The target was a putative activation/secretion signal peptide protein from Burkholderiaceae, possibly a single domain of it.

Target sequence: MIERSQNDVLGVQFRLSKRFGKNFVDDTEIPQQRRNNTVVETGLTDRHYFGAAQFDGSLMLRHGVGDLGAQDDTLADGGGPTWHYRMLVADANLSVPFKLGGQPLRYVTTFRGQFTNDHLYSIDAITIGSRYTVRGFDGEMSLLGDRGFYWRNELQAPIGNTGLSLYGGLDYGHVYGPSTVGLAGTQLAGAVIGLRGGWGTRAGSFSYDLFAGTPVYKPAAFQTARVTAGFQLIYQY

Starting minibinder sequence: KIIILFFEFSPNKIFFLFILISDDDIFVIIAEFNPDDGELGVLVENAPPDDDDDDLTREELEQLQEQYMERFRRRFRRRRRRQ

Structure prediction before any mutation:
């Protein structure tokens, strides 16, 4: 029997989120300055298969609203930031397995972009220069913008049948908008090498990642270490 | 329950983050030591989870970690400049 399975999984996503937070000024909590935000998101998701390769993407419209007790804007009339923003958020991931000289390899590329004409508070801004954005930086400084993107690239190699994979990566990011005024610059690029793996037990699952990274490009005034290393362990049960 | 343990090292910084997510609360410890000037910044926070924290994906966990790291950086940077 011949049946062609679909190579796509299309989805529609809706999300309503409330965000509460406490604010401190010089180590003093000020209870009346707690954040109260409402965010509505809607958009499309897609997973597409190209033989052994897999694409995952989403395109989301995200809207900060005044509903459900959310706080109002206080600074937007003077050109300041708004809680009532509209933005487009794009995510993409492409995973491509292949072989080189008999060695199995996997290329993974990841993109995230955030696009808006609004001036944002920093909590809603896109940030680059961290473990989950543009790697290779120590995190003492980062760049943020109202709009921007980062693009991460990894080449991964399993080490025999050990459950470990060696990887190398090269990442790039660029931020834009009114929130970039006063930054050391707007672009970062970094490189990383690492070792990751994990295992499951009846009590739960472990995953681990041991890494080191270095800047490839930074603005002259951007302060960061030449080498940053670390590890992460996640246990879920 | 979810436990996140993260360490990051550079010549000028030793950074530690611990997050425990349980049904009743989120417990966070962040510490950063700068060996050049000997400064230590510490954030300890315990907060009830939001209604949507009980079903977190990997991506949502990473976003939560970044939010706490950014909160710490702002508080620690302000104290550093006052010294």

All structures and binding outcomes described here were predicted by computation, and none was measured in an assay.

Round 1 tried L5Q+R73V. In the binder's first strand, L5 shared backbone hydrogen bonding with target L233, while R73, in the binder's helix, only grazed target G139. If this pair were introduced, binding would probably be severely compromised, so the starting design remained the running best. The variant could not be placed reliably on the target. A polar glutamine may have unsettled a hydrophobic strand, or a branched valine the helix, but the two effects could not be separated.

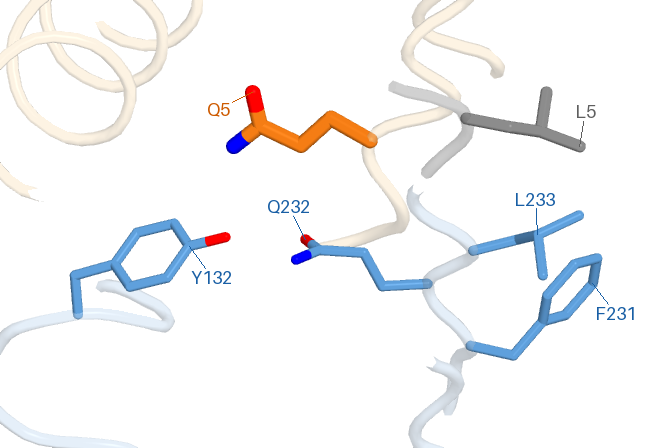
L5Q near target Y132, F231, Q232 and L233, with the variant laid onto the earlier pose, the old side chain gray, the new one orange and target residues blue. In every panel, a dashed line is a polar contact in that particular model; the text follows the consensus of the predictions, so the two can differ.

Round 2 tried L17M+E59R, in the binder's second strand and helix respectively. Neither original residue had a lasting contact with the target. Provided both were present, the binder's hold was predicted to tighten greatly, and they were carried forward. R59 formed a salt bridge with target D91, binder E62 gained one with target R152, and M17 stayed clear of the target. Replacing a negative charge with a positive one near an aspartate was the likeliest explanation, although it was not tested alone.

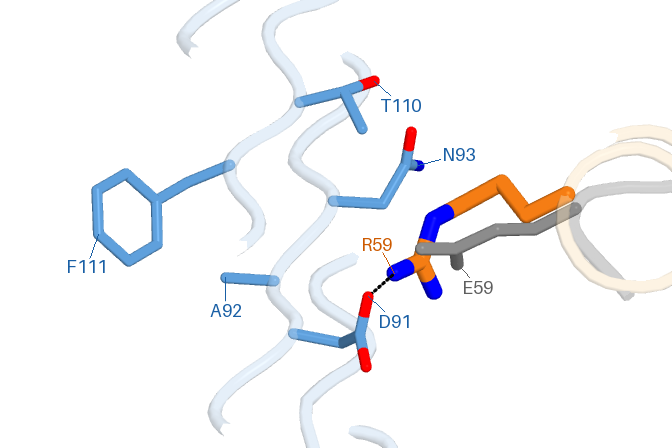
E59R near target D91, A92 and N93, with the old binder laid onto the new pose.

Round 3 tried I4V+F76R. The binder's strand residue I4 rested against target Q232 and I234, and F76 in the helix had no regular partner. The variant showed better predicted binding and became the running best. V4 kept the same neighbours, while R76 lay against target E140 and hydrogen-bonded to the backbone of G139 and E140. Binder M17 also reached target Y132, and binder L61 reached I234. Arginine, which can donate hydrogen bonds as phenylalanine cannot, plausibly suited this acidic loop, though valine may have contributed.

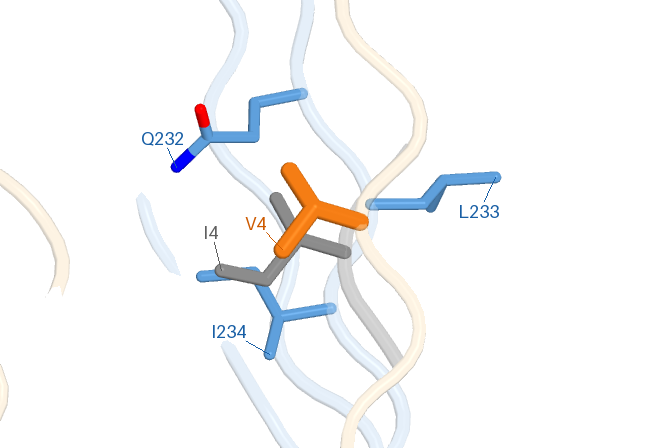
I4V beside target Q232, L233 and I234.

Round 4 tried R76K+R77I in the helix. R76 held the backbone of target G139 and E140, and R77 brushed target S142 and L144. Judged against the running best, the pair conferred diminished binding in the prediction and was dropped. K76 made a salt bridge with E140 but lacked the backbone hydrogen bonds, and I77 made no lasting contact. Positive charge alone may have been insufficient at 76, where arginine's broad guanidinium group could engage neighbouring backbone carbonyls together.

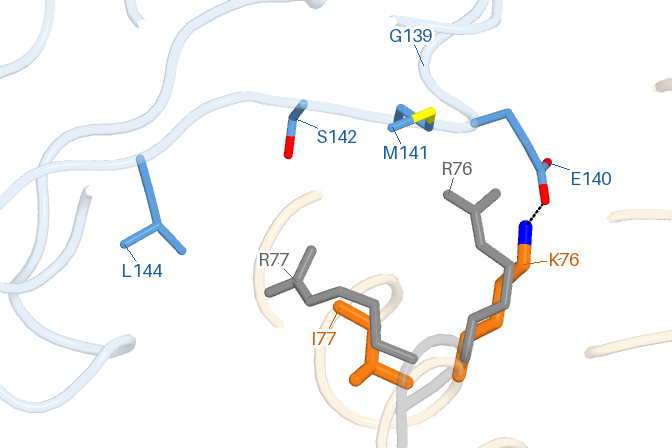
R76K+R77I beside target G139, E140, S142 and L144.

Round 5 tried K1G+R78E. At the start of the first strand, K1 touched target Y237 and paired with its backbone, while the helical R78 did not engage the target. With these substitutions, binding would probably be improved, and both joined the running best. G1 kept only the backbone pairing, and E78 found no partner. The contacts did not explain the gain, though they suggested that position 1 needed no side chain.

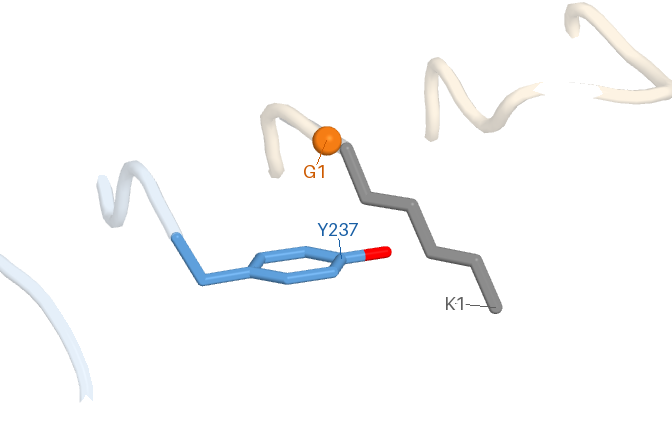
K1G beside target Y237.

Round 6 tried E66L+R73F in the helix. E66 lay against target Y132 and T133, and R73 against target G139. With both present, the binder's hold was expected to loosen sharply, and neither was kept. L66 retained its neighbours and F73 touched G139 and E140, but binder K13 lost its hydrogen bond to the G139 backbone and binder R74 left target I123. A rigid, uncharged ring may have fitted the acidic loop poorly, although this round alone could not clear the leucine.

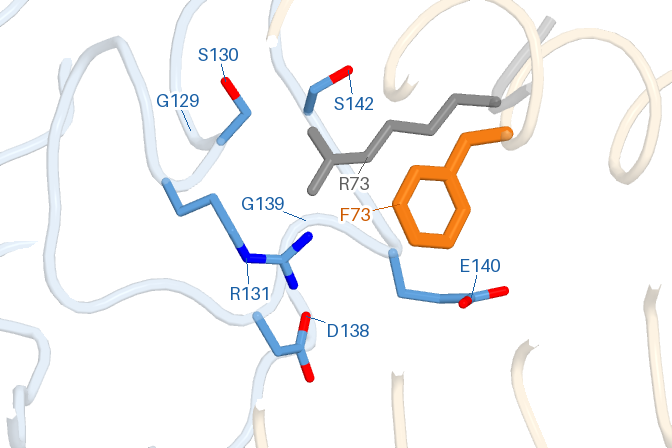
R73F near target R131, D138, G139 and E140.

Round 7 tried L5I+E66L. L5 contacted target L233 through both backbone and side chain, and E66 sat against target Y132 and T133. The variant showed essentially unchanged predicted binding, so the running best stood. Both new residues preserved those contacts. Position 5 apparently accepted another hydrophobic side chain, and position 66 did not seem to need its charge. That pointed to R73F as the main liability in round 6.

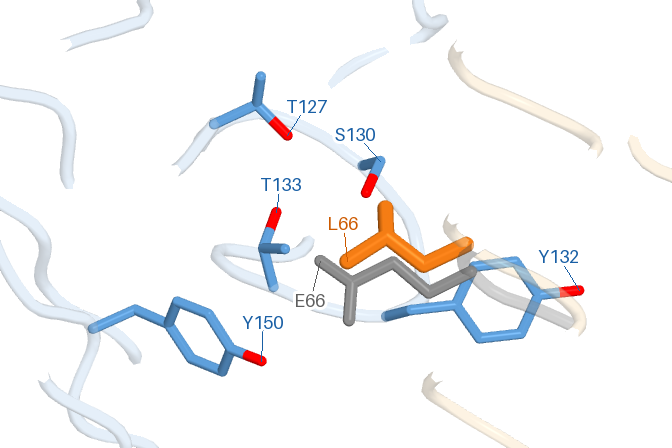
E66L near target T127, S130, Y132 and T133.

Round 8 tried M69H+E70R, where the helix met target Y132 through M69 and target T127 through E70. Against the running best, the pair conferred weaker modelled binding and was set aside. H69 touched G139 instead of Y132, while R70 stayed by T127 and hydrogen-bonded to the backbone of target S122 and A125. Losing the flexible, nonpolar methionine against the tyrosine ring may have cost more than the new bonds supplied.

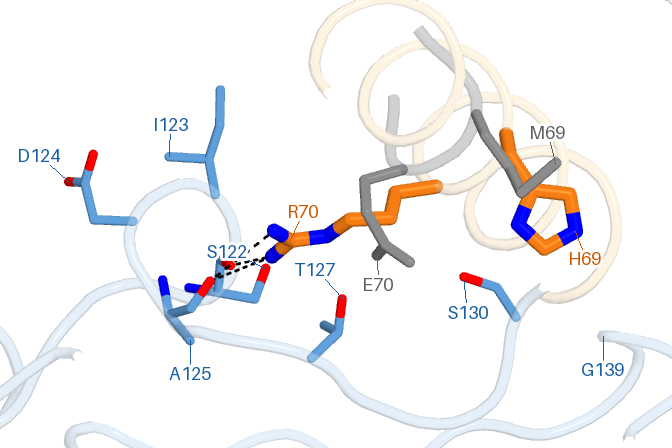
M69H+E70R near target S122, A125, T127 and G139.

Round 9 tried S10T+E70R. S10, in the first strand, lightly touched target D138, A225, V227 and T228, and E70 rested on target T127. If both were substituted, binding would probably be compromised, so neither was adopted. T10 settled against A225 and T228, and R70 hydrogen-bonded to T127 and the S122 and A125 backbone. However, binder K13 and R76 both lost their bonds to the backbone of target G139. Threonine's extra bulk might have shifted the binder beside that loop, but the cause was uncertain.

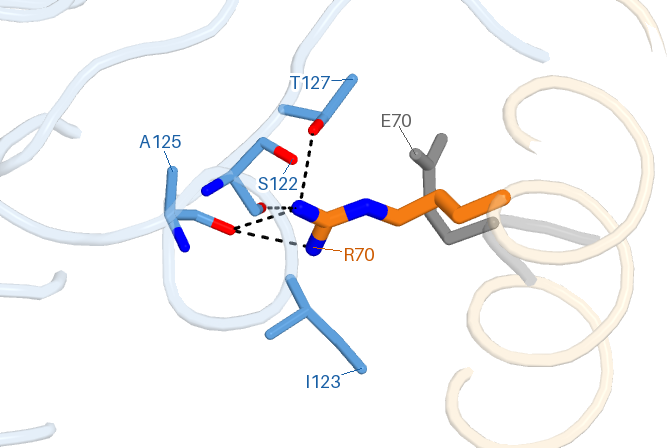
E70R near target S122, I123, A125 and T127.

Round 10 tried E70R+R73F, replacing the helix residues that touched target T127 and G139 respectively. Provided both were present, the predicted hold loosened greatly, and the running best was retained. R70 bonded to the backbone of target S122, and F73 lay against G139 and E140. As in round 6, binder K13 lost its bond to G139 and binder R74 lost target I123. The same large setback with a different companion strengthened the inference that phenylalanine was unsuitable at 73.

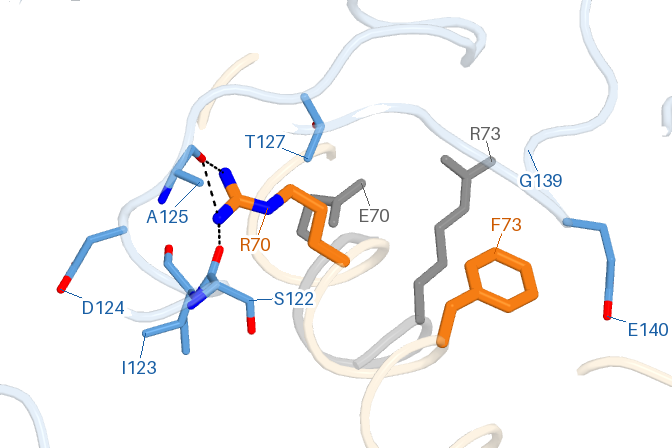
E70R+R73F near target S122, T127, G139 and E140.

Round 11 tried E62P+R80D, both helical. E62 leaned on target Y132, and R80 formed a salt bridge with target E140. The variant showed far poorer predicted binding and was discarded. P62 only skimmed Y132, and D80 had no stable contact. Either substitution could have been responsible: proline lacks the amide hydrogen that sustains a helix, and aspartate put a negative charge where a positive one had complemented E140.

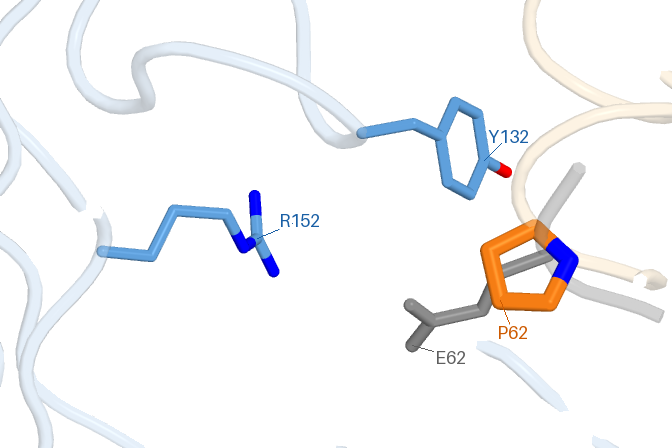
E62P near target Y132 and R152.

Round 12 tried F9N+M69E. F9 paired with the backbone of target A229 and covered G230, while M69 rested against target Y132. Relative to the running best, the pair conferred greatly diminished computed binding and was not retained. N9 kept the backbone pairing but lost the G230 contact, and E69 stayed against Y132 and hydrogen-bonded to it. Glycine leaves room for a large neighbouring side chain, which asparagine probably could not fill. Both substitutions removed nonpolar surface, so the blame could not be divided.

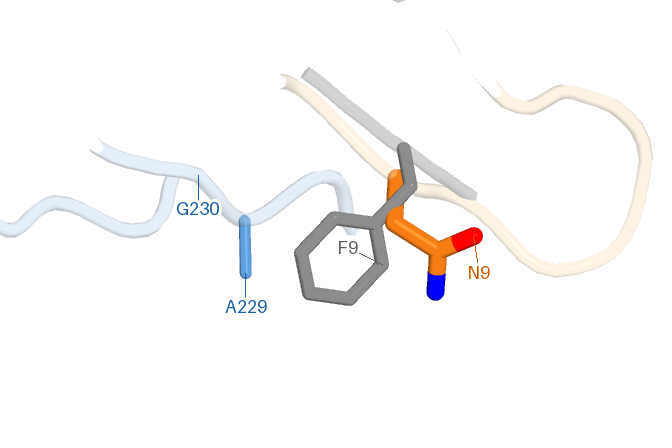
F9N beside target A229 and G230.

Round 13 tried E45I+E70R. E45, in the binder's fourth strand, had no persistent target contact, and E70 touched target T127. Were these substitutions made, binding would probably be about the same, so the running best stayed. I45 just reached target F24, while R70 hydrogen-bonded to T127 and the backbone of S122, I123 and A125. Those bonds brought no evident benefit. Unless I45 masked a cost, E70R was roughly neutral, which shifted suspicion to its companions in rounds 8, 9 and 10.

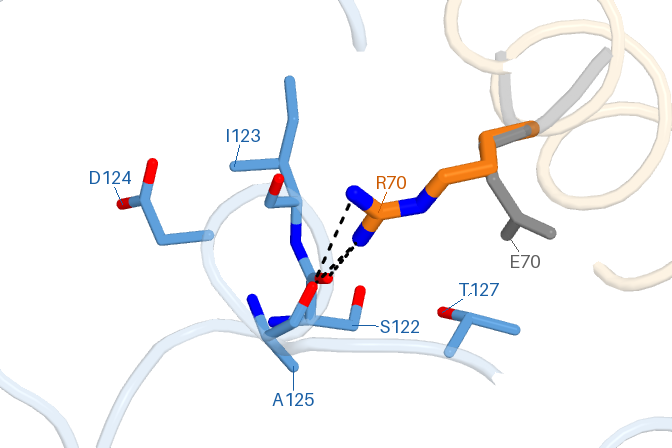
E70R beside target S122, I123, D124, A125 and T127.

Round 14 tried I2M+R74D. I2 in the first strand lay against target Q236, and R74 in the helix against target S122 and I123. With both in place, the binder's grip was predicted to hold about level, and they were not taken up. M2 added a contact with target I234, while D74 exchanged the old neighbours for a salt bridge with target R35. A new partner may have compensated for the charge reversal, or neither position mattered much.

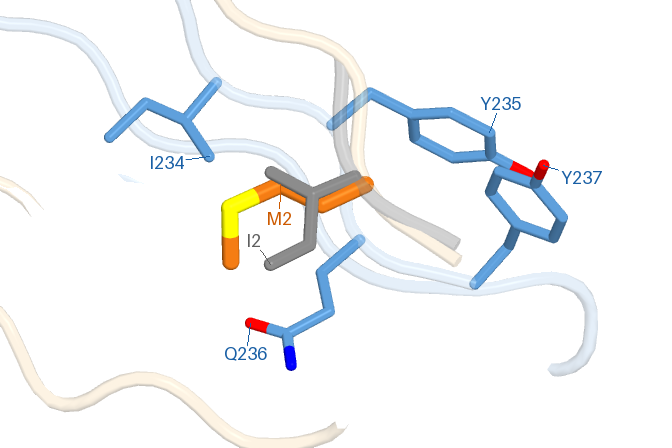
I2M near target I234, Y235, Q236 and Y237.

Round 15 tried I21V+R77Y. I21, in the second strand, made glancing contact with target Y237, as R77 did with target S142 and L144. The variant showed much the same predicted binding, leaving the running best in place. V21 still grazed Y237, and Y77 had no consistent partner. Both positions seemed peripheral, and the apparent dispensability of R77 made R76K the likelier cause of the decline in round 4.

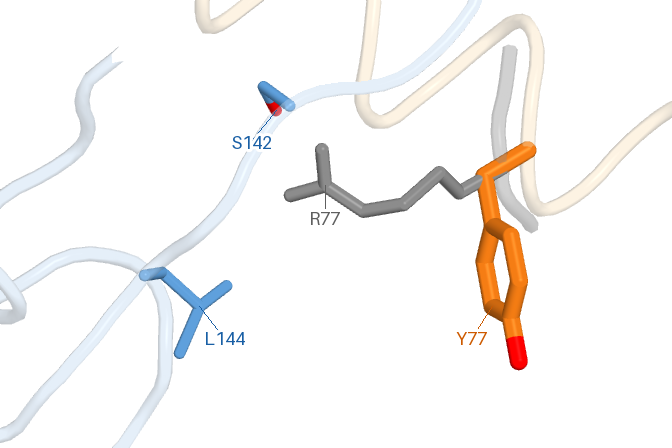
R77Y near target S142 and L144.

Round 16 tried E8N+R58Y. The strand residue E8 rested on target T228, and the helical R58 hydrogen-bonded to target S207 while lying against I234. Judged against the running best, the pair conferred reduced predicted binding and was left behind. N8 made only faint contacts around T228, and Y58 kept I234 but lost the bond to S207. The shorter asparagine or the less flexible tyrosine may have been unable to reach as its predecessor did.

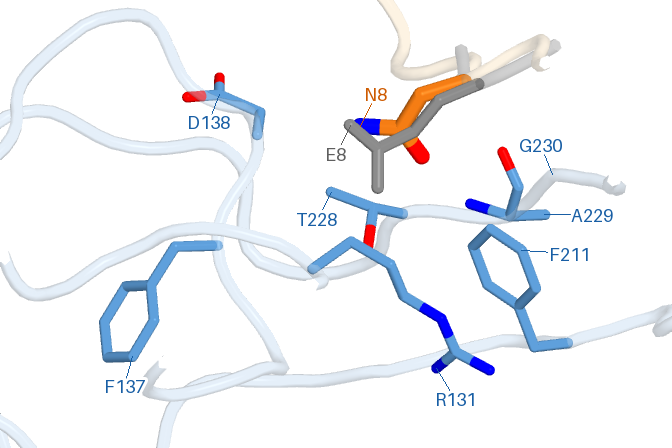
E8N near target F137, D138, F211 and T228.

Round 17 tried I2Y+Q65T. I2 touched target Q236, while Q65 in the helix lay against target Y132 and hydrogen-bonded to both Y132 and Q232. If this pair were introduced, binding would probably be little affected, and the running best was unchanged. Y2 touched I234 and Q236 and hydrogen-bonded to the latter, whereas T65 stayed against Y132 without either of glutamine's bonds. A gain may have offset a loss, or both positions were simply tolerant.

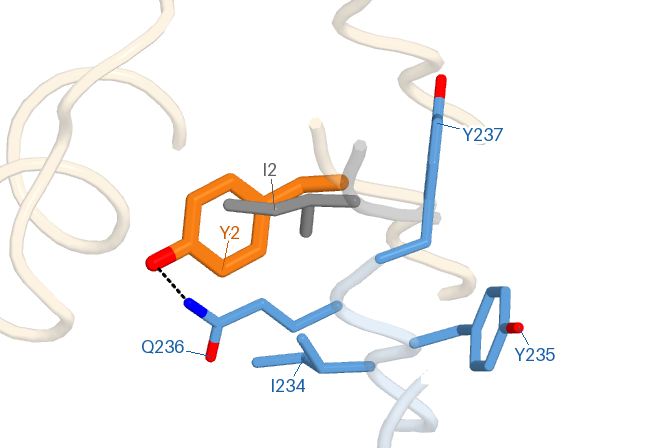
I2Y beside target I234, Y235, Q236 and Y237.

The best design overall was the one from round 5, carrying K1G+I4V+L17M+E59R+F76R+R78E. It was predicted to bind far better than the starting design, with a confidently modelled interface.

Final sequence: GIIVLFFEFSPNKIFFMFILISDDDIFVIIAEFNPDDGELGVLVENAPPDDDDDDLTRRELEQLQEQYMERFRRRRRERRRRQ

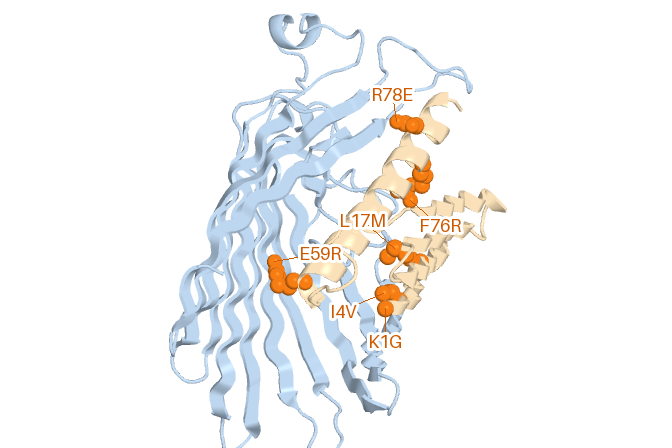
The whole final complex, with the target pale blue, the binder pale orange and the side chains that differ from the start as orange spheres.

Taken together, the predictions favored a binder that paired its first strand with the target's last, through the backbone of binder positions 1, 3, 5, 7 and 9 and target Y237, Y235, L233, F231 and A229. Hydrophobic side chains appeared to suit this strand, with leucine or isoleucine at 5 and phenylalanine at 7 and 9, while positions 1 and 2 allowed more freedom. Target Y132 formed another centre of contact, surrounded by binder M17, E62, Q65, E66 and M69. Of these, methionine at 69 seemed worth preserving, whereas 65 and 66 tolerated change.

The predictions also favored positive side chains facing the target's acidic patches: arginine at binder position 59 for D91, and binder K13, R73, R76 and R80 along the loop from D138 to E140. Keeping E8 against target T228 and R58 against S207 looked prudent too. Because substitutions came in pairs, these assignments remained inferences. The clearest thing to avoid was phenylalanine at 73, followed by polar residues at 5, 9 or 69, proline at 62, aspartate at 80, lysine at 76 and threonine at 10. Extra hydrogen bonds at the margins, such as those from arginine at 70, brought no predicted gain in binding.